User: Which surface of the target, a DUF3859 domain-containing protein, does this nanobody cover?

Target: MSFIRSCISRSVFLLGAGVAVAAQAEVRIDGPIEYGVFESRYQDFQPGERVLTRSEQNIQQTTEVPAKLGTKFGMRYQLSGKQEGDTPLTLLYLTPGVVTPDGQRHDKFEVVQKLVPGAPTDVMAYEFTEPHEVVKGEWRLMVFQGDRLLAEKSFDVR

Starting nanobody: QVQLVESGGGLVRPGGSLRLSCAASGSIFSIKFMGWYRQAPGKQRELVARIGTYGYSNYADSVKGRFTISRDNAKNAVYLQMNSLKPEDTAVYYCNADVGPSIAEQYWGQGTQVTVSS

Co-folded model of the target and the binder:
């Protein structure tokens, strides 16, 4: 007497559709944001200097900016996670309305800033270099990587 | 990368004239202002003149009325007409350019020698 026992094992096969999405390296602000009015240092350059953001430049911390030709203001920060070939930053300057001598109104400026992995700090600043740029009111400075807001500061130009 | 190439330096007698030229080349998106600095041996580098996109100009007091800065935006070039040259104008003259509204990038030329001597 021999019973042939057929074992039918039903294995539940979990199909994990794991698509490995290669994550883009994302930068973030690491530590405090310095903001305000930068001290001018025309005499402190060296021949062959190509990167002009100096970590030693004094910043008077304030959101009140003098409406004066030659005034420079903005933010200085440290970025973690910088890698060569990363998506560059978009620096967005919202203005009260800069009217250029050709009569065009600019409510904003956009600047692409490449990431420099070896740089100890990064700067977003604006300098009033020509009289038409000296516009009183709220200036809003924003730092993006793609659609992601990294930093924002508003200044009152008076 | 932006490269600045100066030309027009040389030896000239007092009361003479020179015209310096500087052209920017390379990966240029925008240049906010261009200008000239000078450095004599043993002295600090000083601003001579600079000019913005819309022609607003600044001059050192020592060169006002003698020097004229001008700019060709289509060529990304700046020029310095130096008249009534004096021995104290003897220096290396450096071209400078600032790109965009950020201060993240300034560029400097290698310099051109100007010598004013009898």
């Amino acid at each position: 007497m021999s019973f042939i026992r057929s074992c039918i094992s039903r294995s539940v096969f979990l199909l994990g559709a794991g698509v490995a999405v290669a994550a883009q390296a994302e930068v973030r602000i690491d530590g405090p944001i310095e903001y305000g009015v930068f001290e001018s240092r025309y005499q402190d350059f060296q021949p062959g200097e190509r990167v002009l953001t100096r970590s030693e430049q004094n910043i008077q911390q304030t959101t009140e900016v003098p409406a004066k030709l030659g005034t420079k203001f903005g933010m200085r920060y440290q970025l973690s996670g910088k890698q060569e070939g990363d998506t560059p930053l978009t620096l967005l300057y919202l203005t009260p309305g800069v009217v250029t001598p050709d009569g065009q109104r600019h409510d904003k400026f956009e600047v692409v800033q490449k990431l420099v992995p070896g740089a100890p700090t990064d700067v977003m600043a604006y300098e009033f270099t020509e009289p038409h740029e000296v516009v009183k009111g709220e200036w809003r400075l924003m730092v993006f990587q793609g659609d992601r807001l990294l930093a924002e500061k508003s200044f009152d130009v008076r | 990368q932006v490269q600045l190439v100066e030309s027009g330096g040389g030896l000239v007698r007092p009361g003479g004239s020179l015209r310096l030229s500087c052209a920017a080349s390379g990966s240029i998106f925008s240049i906010k202002f261009m200008g000239w600095y000078r450095q004599a041996p043993g002295k600090q580098r000083e601003l001579v003149a600079r000019i913005g996109t819309y022609g607003y100009s600044n001059y050192a007091d020592s060169v006002k009325g003698r020097f004229t800065i001008s700019r060709d935006n289509a060529k990304n070039a700046v020029y310095l007409q130096m008249n009534s040259l004096k021995p104290e104008d003897t220096a290396v003259y450096y071209c400078n350019a600032d790109v965009g509204p950020s201060i993240a990038e300034q560029y400097w030329g290698q310099g051109t020698q100007v010598t004013v001597s009898s």

Reply: It covers strands bearing the target's Tyr93, Val111, Tyr126 and Glu127, the loop at Thr129 and Glu130, and the short helix that follows. CDR3 lies on the strands, CDR2 hydrogen-bonds to target Glu130 through its backbone, and CDR1 reaches target Thr129 and Glu133. Numbering is sequential along each chain. All structures and effects on binding here are computed predictions, not measurements.

User: Would leucine in place of both Phe33 and Thr53 make the binder better?

Reply: Probably, yes, and this variant becomes the current lead. Leu33 rests against target Thr129 as phenylalanine did, and Leu53 keeps the backbone hydrogen bond to target Glu130. These unchanged contacts don't explain the gain.

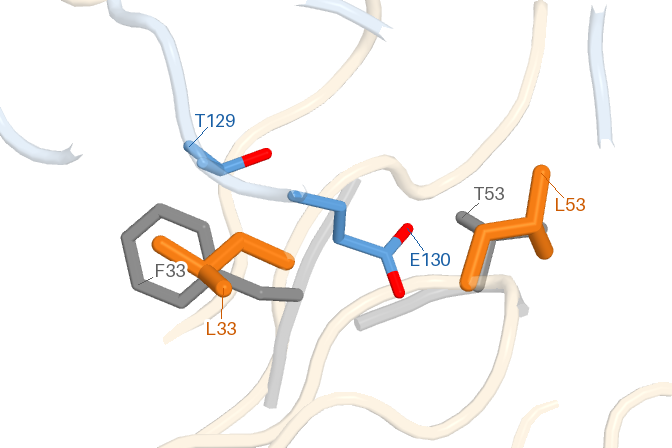
Leucine in place of Phe33 and Thr53 beside target Thr129 and Glu130, with old side chains gray, new ones orange and target residues blue. Only one of the repeated predictions is pictured each time, with dashes for its possible hydrogen bonds; the text counts only contacts that most of the models share.

User: Would phenylalanine in place of Tyr54, valine in place of Glu105 and arginine in place of Tyr107 make binding worse or better?

Reply: Neither, by prediction, so the lead stands. Phe54 keeps tyrosine's contacts with target Thr100, Pro101, Glu130 and His132, suggesting the hydroxyl is dispensable. Binder positions 105 and 107 both let go of target Arg50, giving up a salt bridge at no evident net cost.

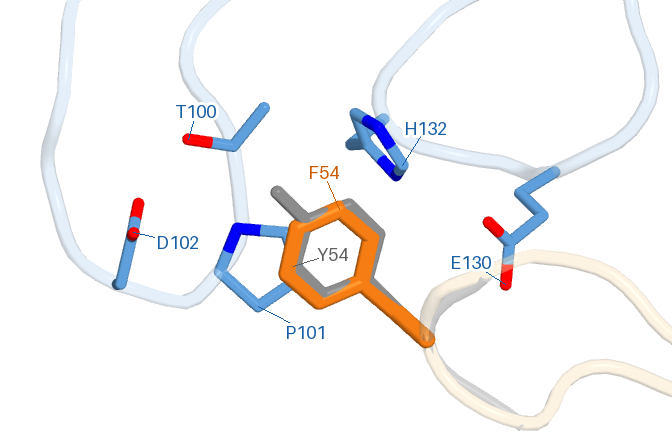
Phenylalanine in place of Tyr54, with target Thr100, Pro101, Glu130 and His132.

User: Does arginine in place of Lys32, with leucine in place of the binder's Pro101, help or hurt?

Reply: Probably neither. The pose shifts, but Arg32 retains the salt bridge to target Glu133, and Leu101 covers target Tyr93, Val111 and Tyr126 as proline did. New hydrogen bonds form while Ile103 leaves target Lys72, so gains and losses may cancel.

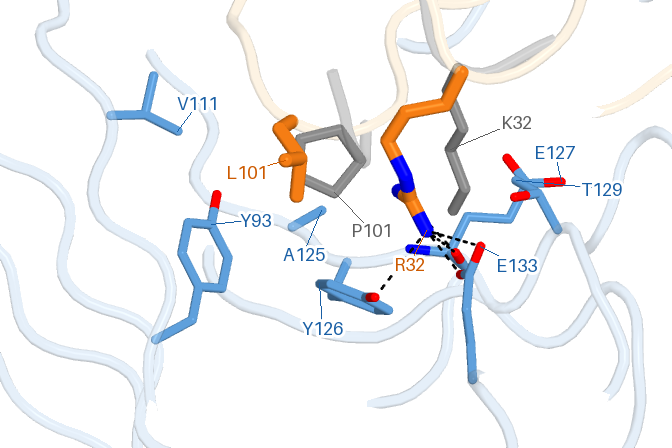
Arginine in place of Lys32 and leucine in place of Pro101 near target Tyr93, Tyr126 and Glu133, with the old binder laid onto the new pose.

User: In which direction do proline in place of Gly52 and asparagine in place of Tyr56 push binding?

Reply: Steeply downward, in the prediction. In the lead, Gly52 grazes target Glu130, and Tyr56 lies against target Leu69, Glu130 and Pro131. The variant cannot be placed reliably, so a loop distorted by proline or the missing ring can only be guesses at the cause.

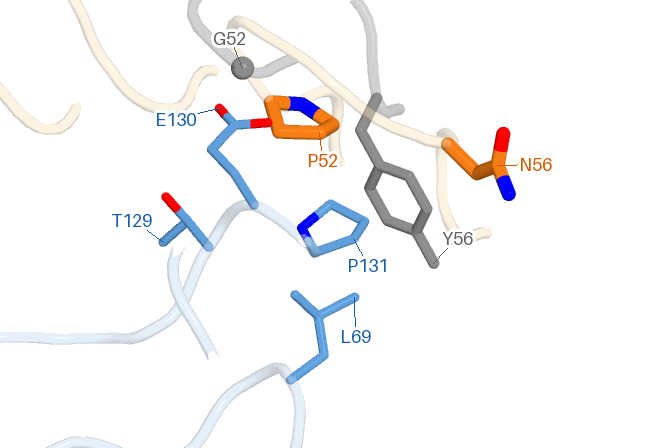
Proline in place of Gly52 and asparagine in place of Tyr56, with target Leu69, Glu130 and Pro131.

User: Should phenylalanine in place of Leu53, with aspartate in place of Tyr56, be considered a gain-of-binding variant?

Reply: No, it is predicted to lose binding. Both backbone hydrogen bonds to target Glu130 survive, but Asp56 lacks tyrosine's contact with target Leu69. It also sets a negative charge beside that glutamate, a plausible penalty, though Phe53 may contribute.

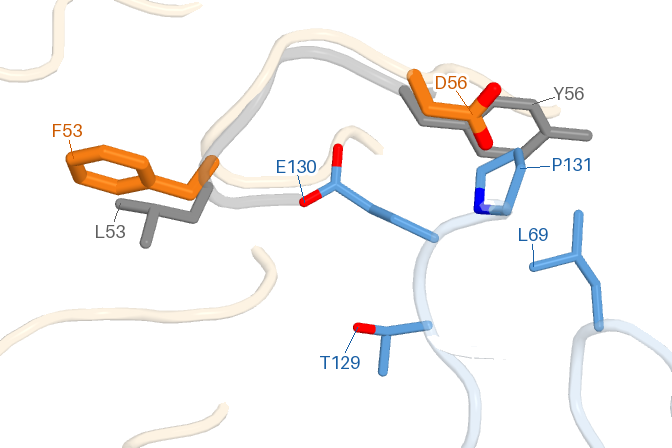
Phenylalanine in place of Leu53 and aspartate in place of Tyr56, with target Leu69, Glu130 and Pro131.

User: If the current lead acquires valine in place of Gly55 and phenylalanine in place of Glu105, which way would binding move?

Reply: Downward, most likely. Val55 now touches target Pro131, while Tyr56 loses both that residue and target Leu69, as though valine crowds it aside. Phe105 trades the salt bridge with target Arg50 for contact with target Gln113.

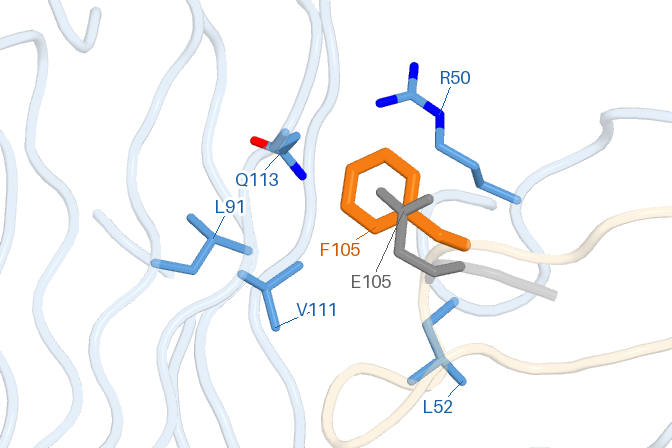
Phenylalanine in place of Glu105, with target Arg50, Leu52 and Gln113.

User: Would lysine in place of both the binder's Arg50 and Tyr107, plus glutamate in place of Ser102, improve it?

Reply: Probably not; it looks unchanged. In a shifted pose, Lys50 lacks arginine's salt bridge to target Glu127, and Lys107 sits near the like charge of target Arg50. Glu102 meets target Gln113 and Lys32 gains a hydrogen bond to target Tyr126, perhaps compensating.

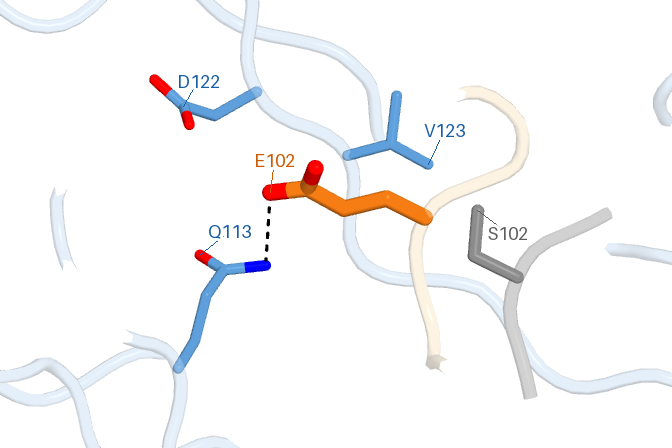
Glutamate in place of Ser102 near target Gln113 and Val123, with the old binder laid onto the new pose.

User: Hypothetically, would arginine in place of Tyr56 and methionine in place of Pro101 make this binder worse or better?

Reply: Far worse, by prediction. Arg56 loses target Leu69, and binder positions 53, 54 and 56 all lose their backbone hydrogen bonds to target Glu130. An opposite charge apparently cannot stand in for that network. Met101 also exchanges target Tyr93 and Val111 for Phe109, so either substitution could be responsible.

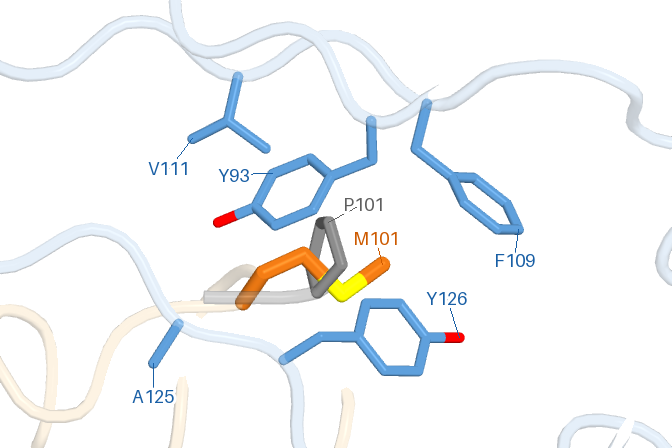
Methionine in place of Pro101, with target Tyr93, Phe109, Val111 and Tyr126.

User: Does histidine in place of Gly52, with tyrosine in place of both Leu53 and Ala104, help or hurt?

Reply: It is predicted to hurt badly. The nanobody adopts a different pose, with His52 against target Tyr42. Tyr53 still hydrogen-bonds to target Glu130, though no longer through its backbone, and Tyr104 touches target Val123 as alanine did. CDR2 may lack room for the added bulk in its former position.

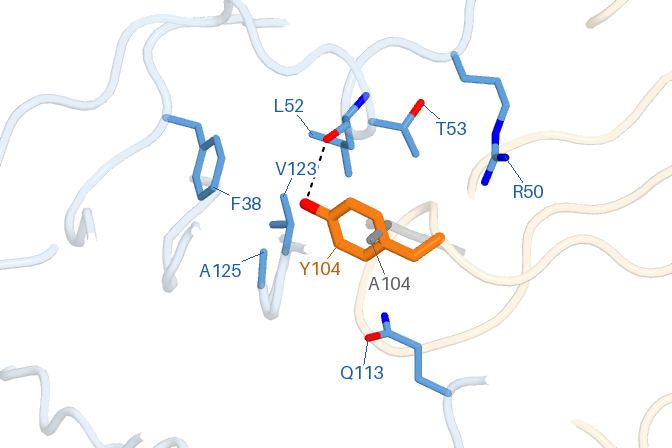
Tyrosine in place of Ala104, with target Phe38, Val123 and Ala125.

User: In which direction do arginine in place of Asp98, leucine in place of Pro101 and glycine in place of Ile103 push binding?

Reply: Upward, as modelled, and this becomes the current lead. Asp98 sat near the like charge of target Glu127; in the shifted pose, Arg98 forms a salt bridge there, taking over from binder Arg50. Leu101 adds target Phe109 to proline's hydrophobic contacts and makes a backbone hydrogen bond with target Glu127, while Gly103 gives up isoleucine's packing. Turning repulsion into attraction is a plausible explanation, especially as Leu101 brought no gain alongside Arg32, but no substitution is isolated.

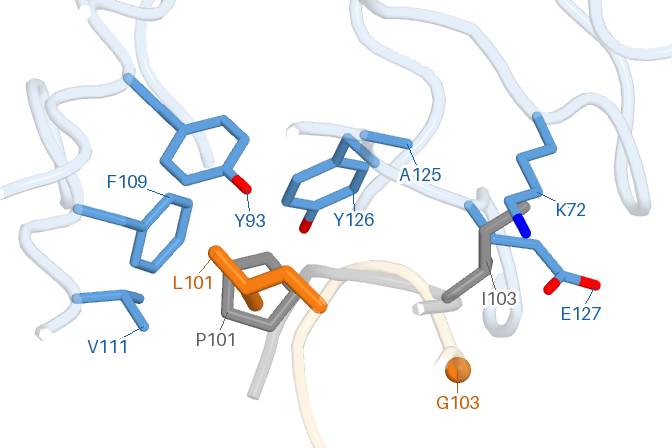
Leucine in place of Pro101 and glycine in place of Ile103, with target Lys72, Tyr93, Phe109, Tyr126 and Glu127.

User: Is glycine in place of Ser102, with aspartate in place of Gln106, a gain-of-binding variant?

Reply: No, predicted binding is about level, so neither is kept. Gly102 replaces serine's packing against target Ala125 with backbone hydrogen bonds to it and target Lys72. Position 106, formerly skimming target Arg54, bonds to the backbone of target Val51. Extra hydrogen bonds may gain little when they replace bonds to water.

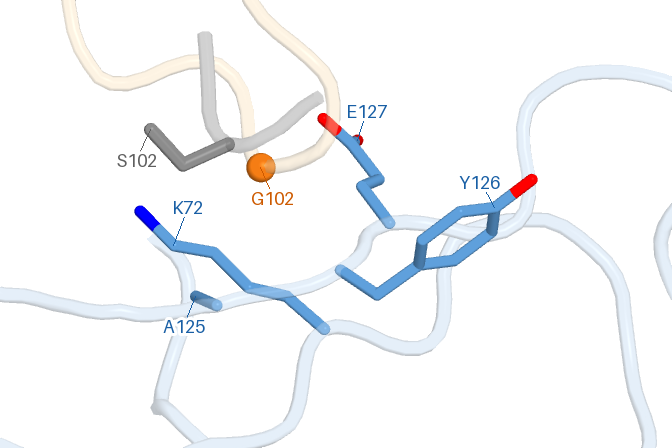
Glycine in place of Ser102, with target Lys72 and Ala125.

User: Suppose the lead acquires phenylalanine in place of Leu33 and aspartate in place of Gly55. Where would binding move?

Reply: Sharply downward, most likely. Phe33, the starting residue, still meets target Thr129, but Asp55 loses glycine's backbone hydrogen bond to target Glu130. Charge repulsion or lost backbone flexibility at 55 seems the likelier cause, although the reversion may also matter.

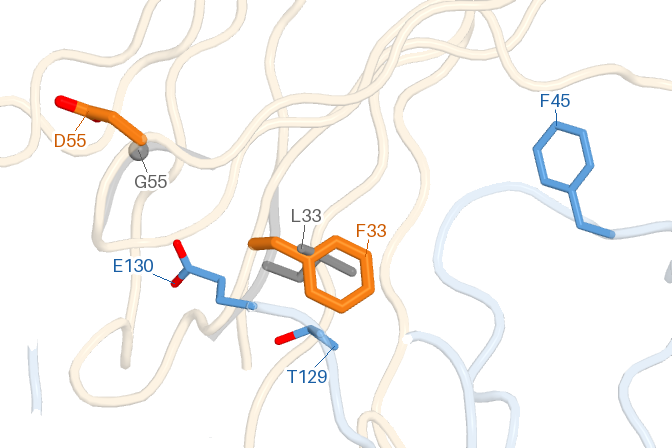
Phenylalanine in place of Leu33 and aspartate in place of Gly55, with target Thr129 and Glu130.

User: Would tyrosine in place of Arg50 and isoleucine in place of Leu101 make the binder better?

Reply: Probably not; it looks worse. Binder Arg50 has no stable contact in this lead, and Tyr50 only brushes target Thr129. As the pose shifts, Ile101 loses target Tyr93 and the backbone bond to target Glu127, and Ser102 leaves target Ala125. Isoleucine branches closer to the backbone, which may fit this patch less well.

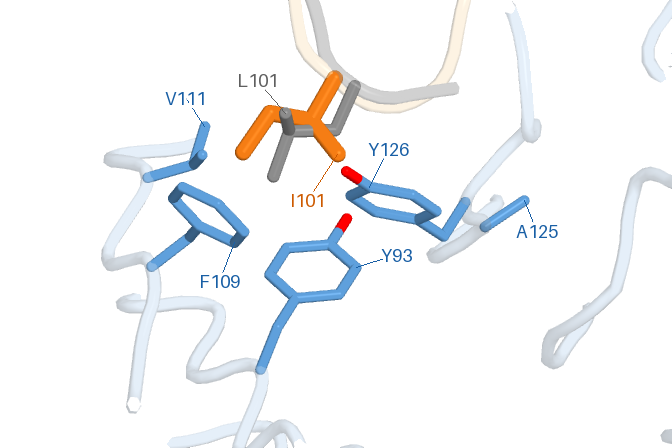
Isoleucine in place of Leu101, with target Tyr93, Phe109, Val111 and Tyr126.

User: Would arginine in place of Lys32, threonine in place of Ser57 and aspartate in place of Gln106 make binding worse or better?

Reply: Neither is expected. Arg32 keeps the salt bridge to target Glu133 and adds hydrogen bonds to target Tyr126 and Thr129, while positions 57 and 106 still make little or no contact. Either positive side chain seems to serve at 32.

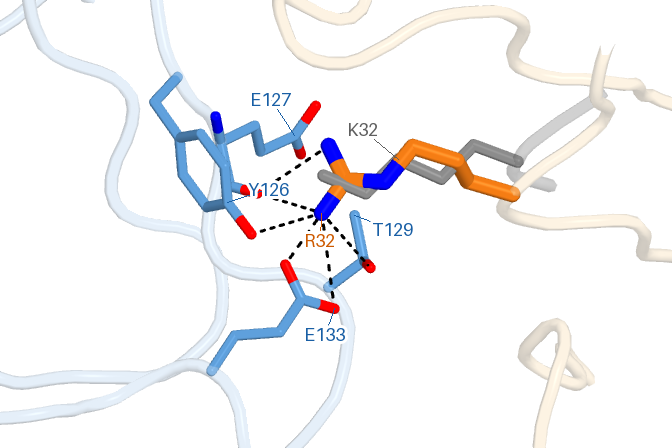
Arginine in place of Lys32, with target Tyr126, Glu127, Thr129 and Glu133.

User: Do glutamine in place of Leu53, asparagine in place of Tyr59 and aspartate in place of Leu101 help or hurt?

Reply: They hurt predicted binding. Gln53 preserves the backbone bond to target Glu130, and position 59 stays out of contact. Of leucine's partners, Asp101 keeps only target Phe109, probably because a charged group suits this hydrophobic patch poorly.

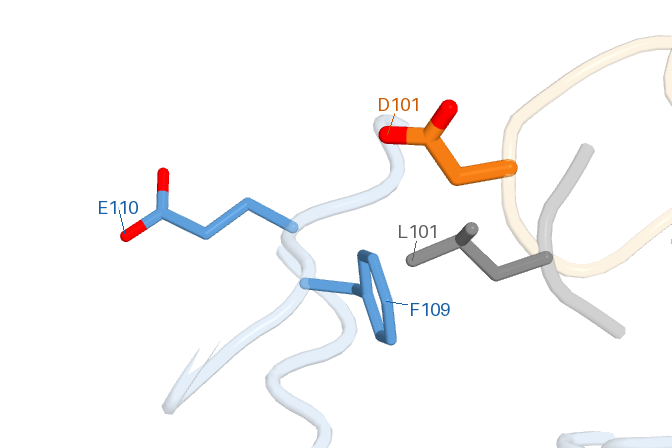
Aspartate in place of Leu101 near target Phe109 and Glu110, with the old binder laid onto the new pose.

User: Which way do proline in place of Leu33, isoleucine in place of Arg50 and alanine in place of Arg98 push binding?

Reply: Downward, in the prediction. The pose shifts, with Pro33 still against target Thr129 and binder position 50 still disengaged. Ala98 cannot form the salt bridge to target Glu127, which supports that pairing's value without proving it.

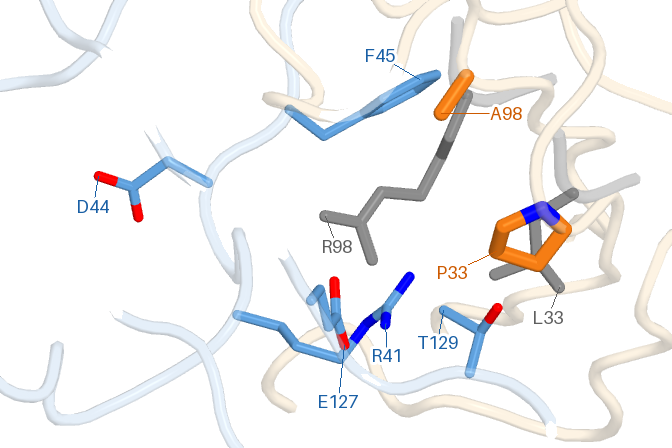
Proline in place of Leu33 and alanine in place of Arg98, with target Glu127 and Thr129.

User: Should threonine in place of Leu53, glycine in place of Ser102 and phenylalanine in place of Ala104 count as a gain-of-binding variant?

Reply: No, the computed effect is neutral. Thr53 keeps the backbone bond to target Glu130, and Gly102 again bonds to target Lys72 and Ala125. Unlike alanine, Phe104 nestles among target Phe38, Lys72, Val123 and Ala125. However, the shifted pose brings Arg98 near the positive target Lys72, possibly offsetting those additions.

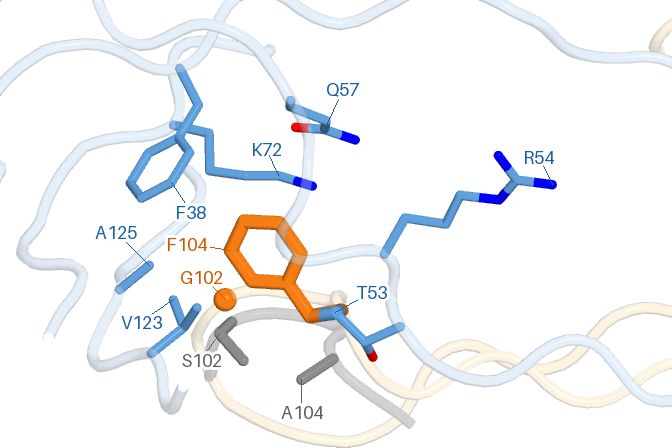
Glycine in place of Ser102 and phenylalanine in place of Ala104, with target Phe38, Lys72, Val123 and Ala125.

User: Which design comes out best overall?

Reply: The one carrying Leu33, Leu53, Arg98, Leu101 and Gly103. Its predicted binding is far better than the starting nanobody's, with moderate confidence in the modelled interface.

Final nanobody: QVQLVESGGGLVRPGGSLRLSCAASGSIFSIKLMGWYRQAPGKQRELVARIGLYGYSNYADSVKGRFTISRDNAKNAVYLQMNSLKPEDTAVYYCNARVGLSGAEQYWGQGTQVTVSS

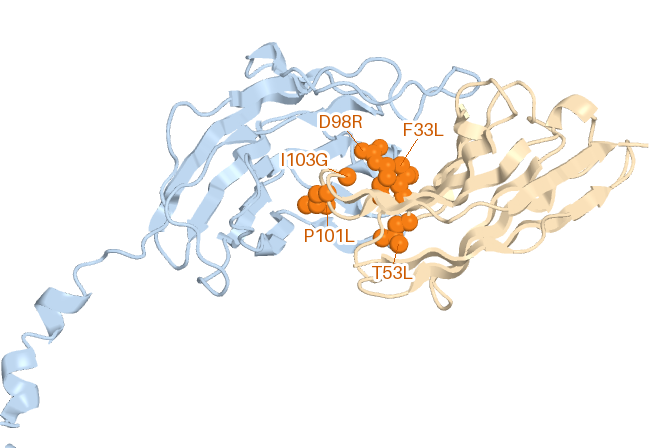
The final complex, with the target pale blue, the binder pale orange and side chains that differ from the start as orange spheres.

User: What does this target want from a binder?

Reply: The predictions favor a CDR2 whose backbone, from 53 to 56, hydrogen-bonds to target Glu130, with glycines at 52 and 55, an aromatic ring at 54 and tyrosine at 56. They favor positive side chains at binder positions 32 and 98, facing target Glu133 and Glu127. Leucine suits position 33, against target Thr129, and position 101, on the patch formed by target Tyr93, Phe109, Val111 and Tyr126.

Because the substitutions come in groups, the cautions are inferences: avoid bulk at binder positions 52 and 55, acidic residues beside target Glu130, loss of the ring at 56 or the positive charge at 98, and aspartate or isoleucine at 101. Extra contacts from binder positions 102 to 106 bring no clear predicted gain, so preserving the core contacts comes first.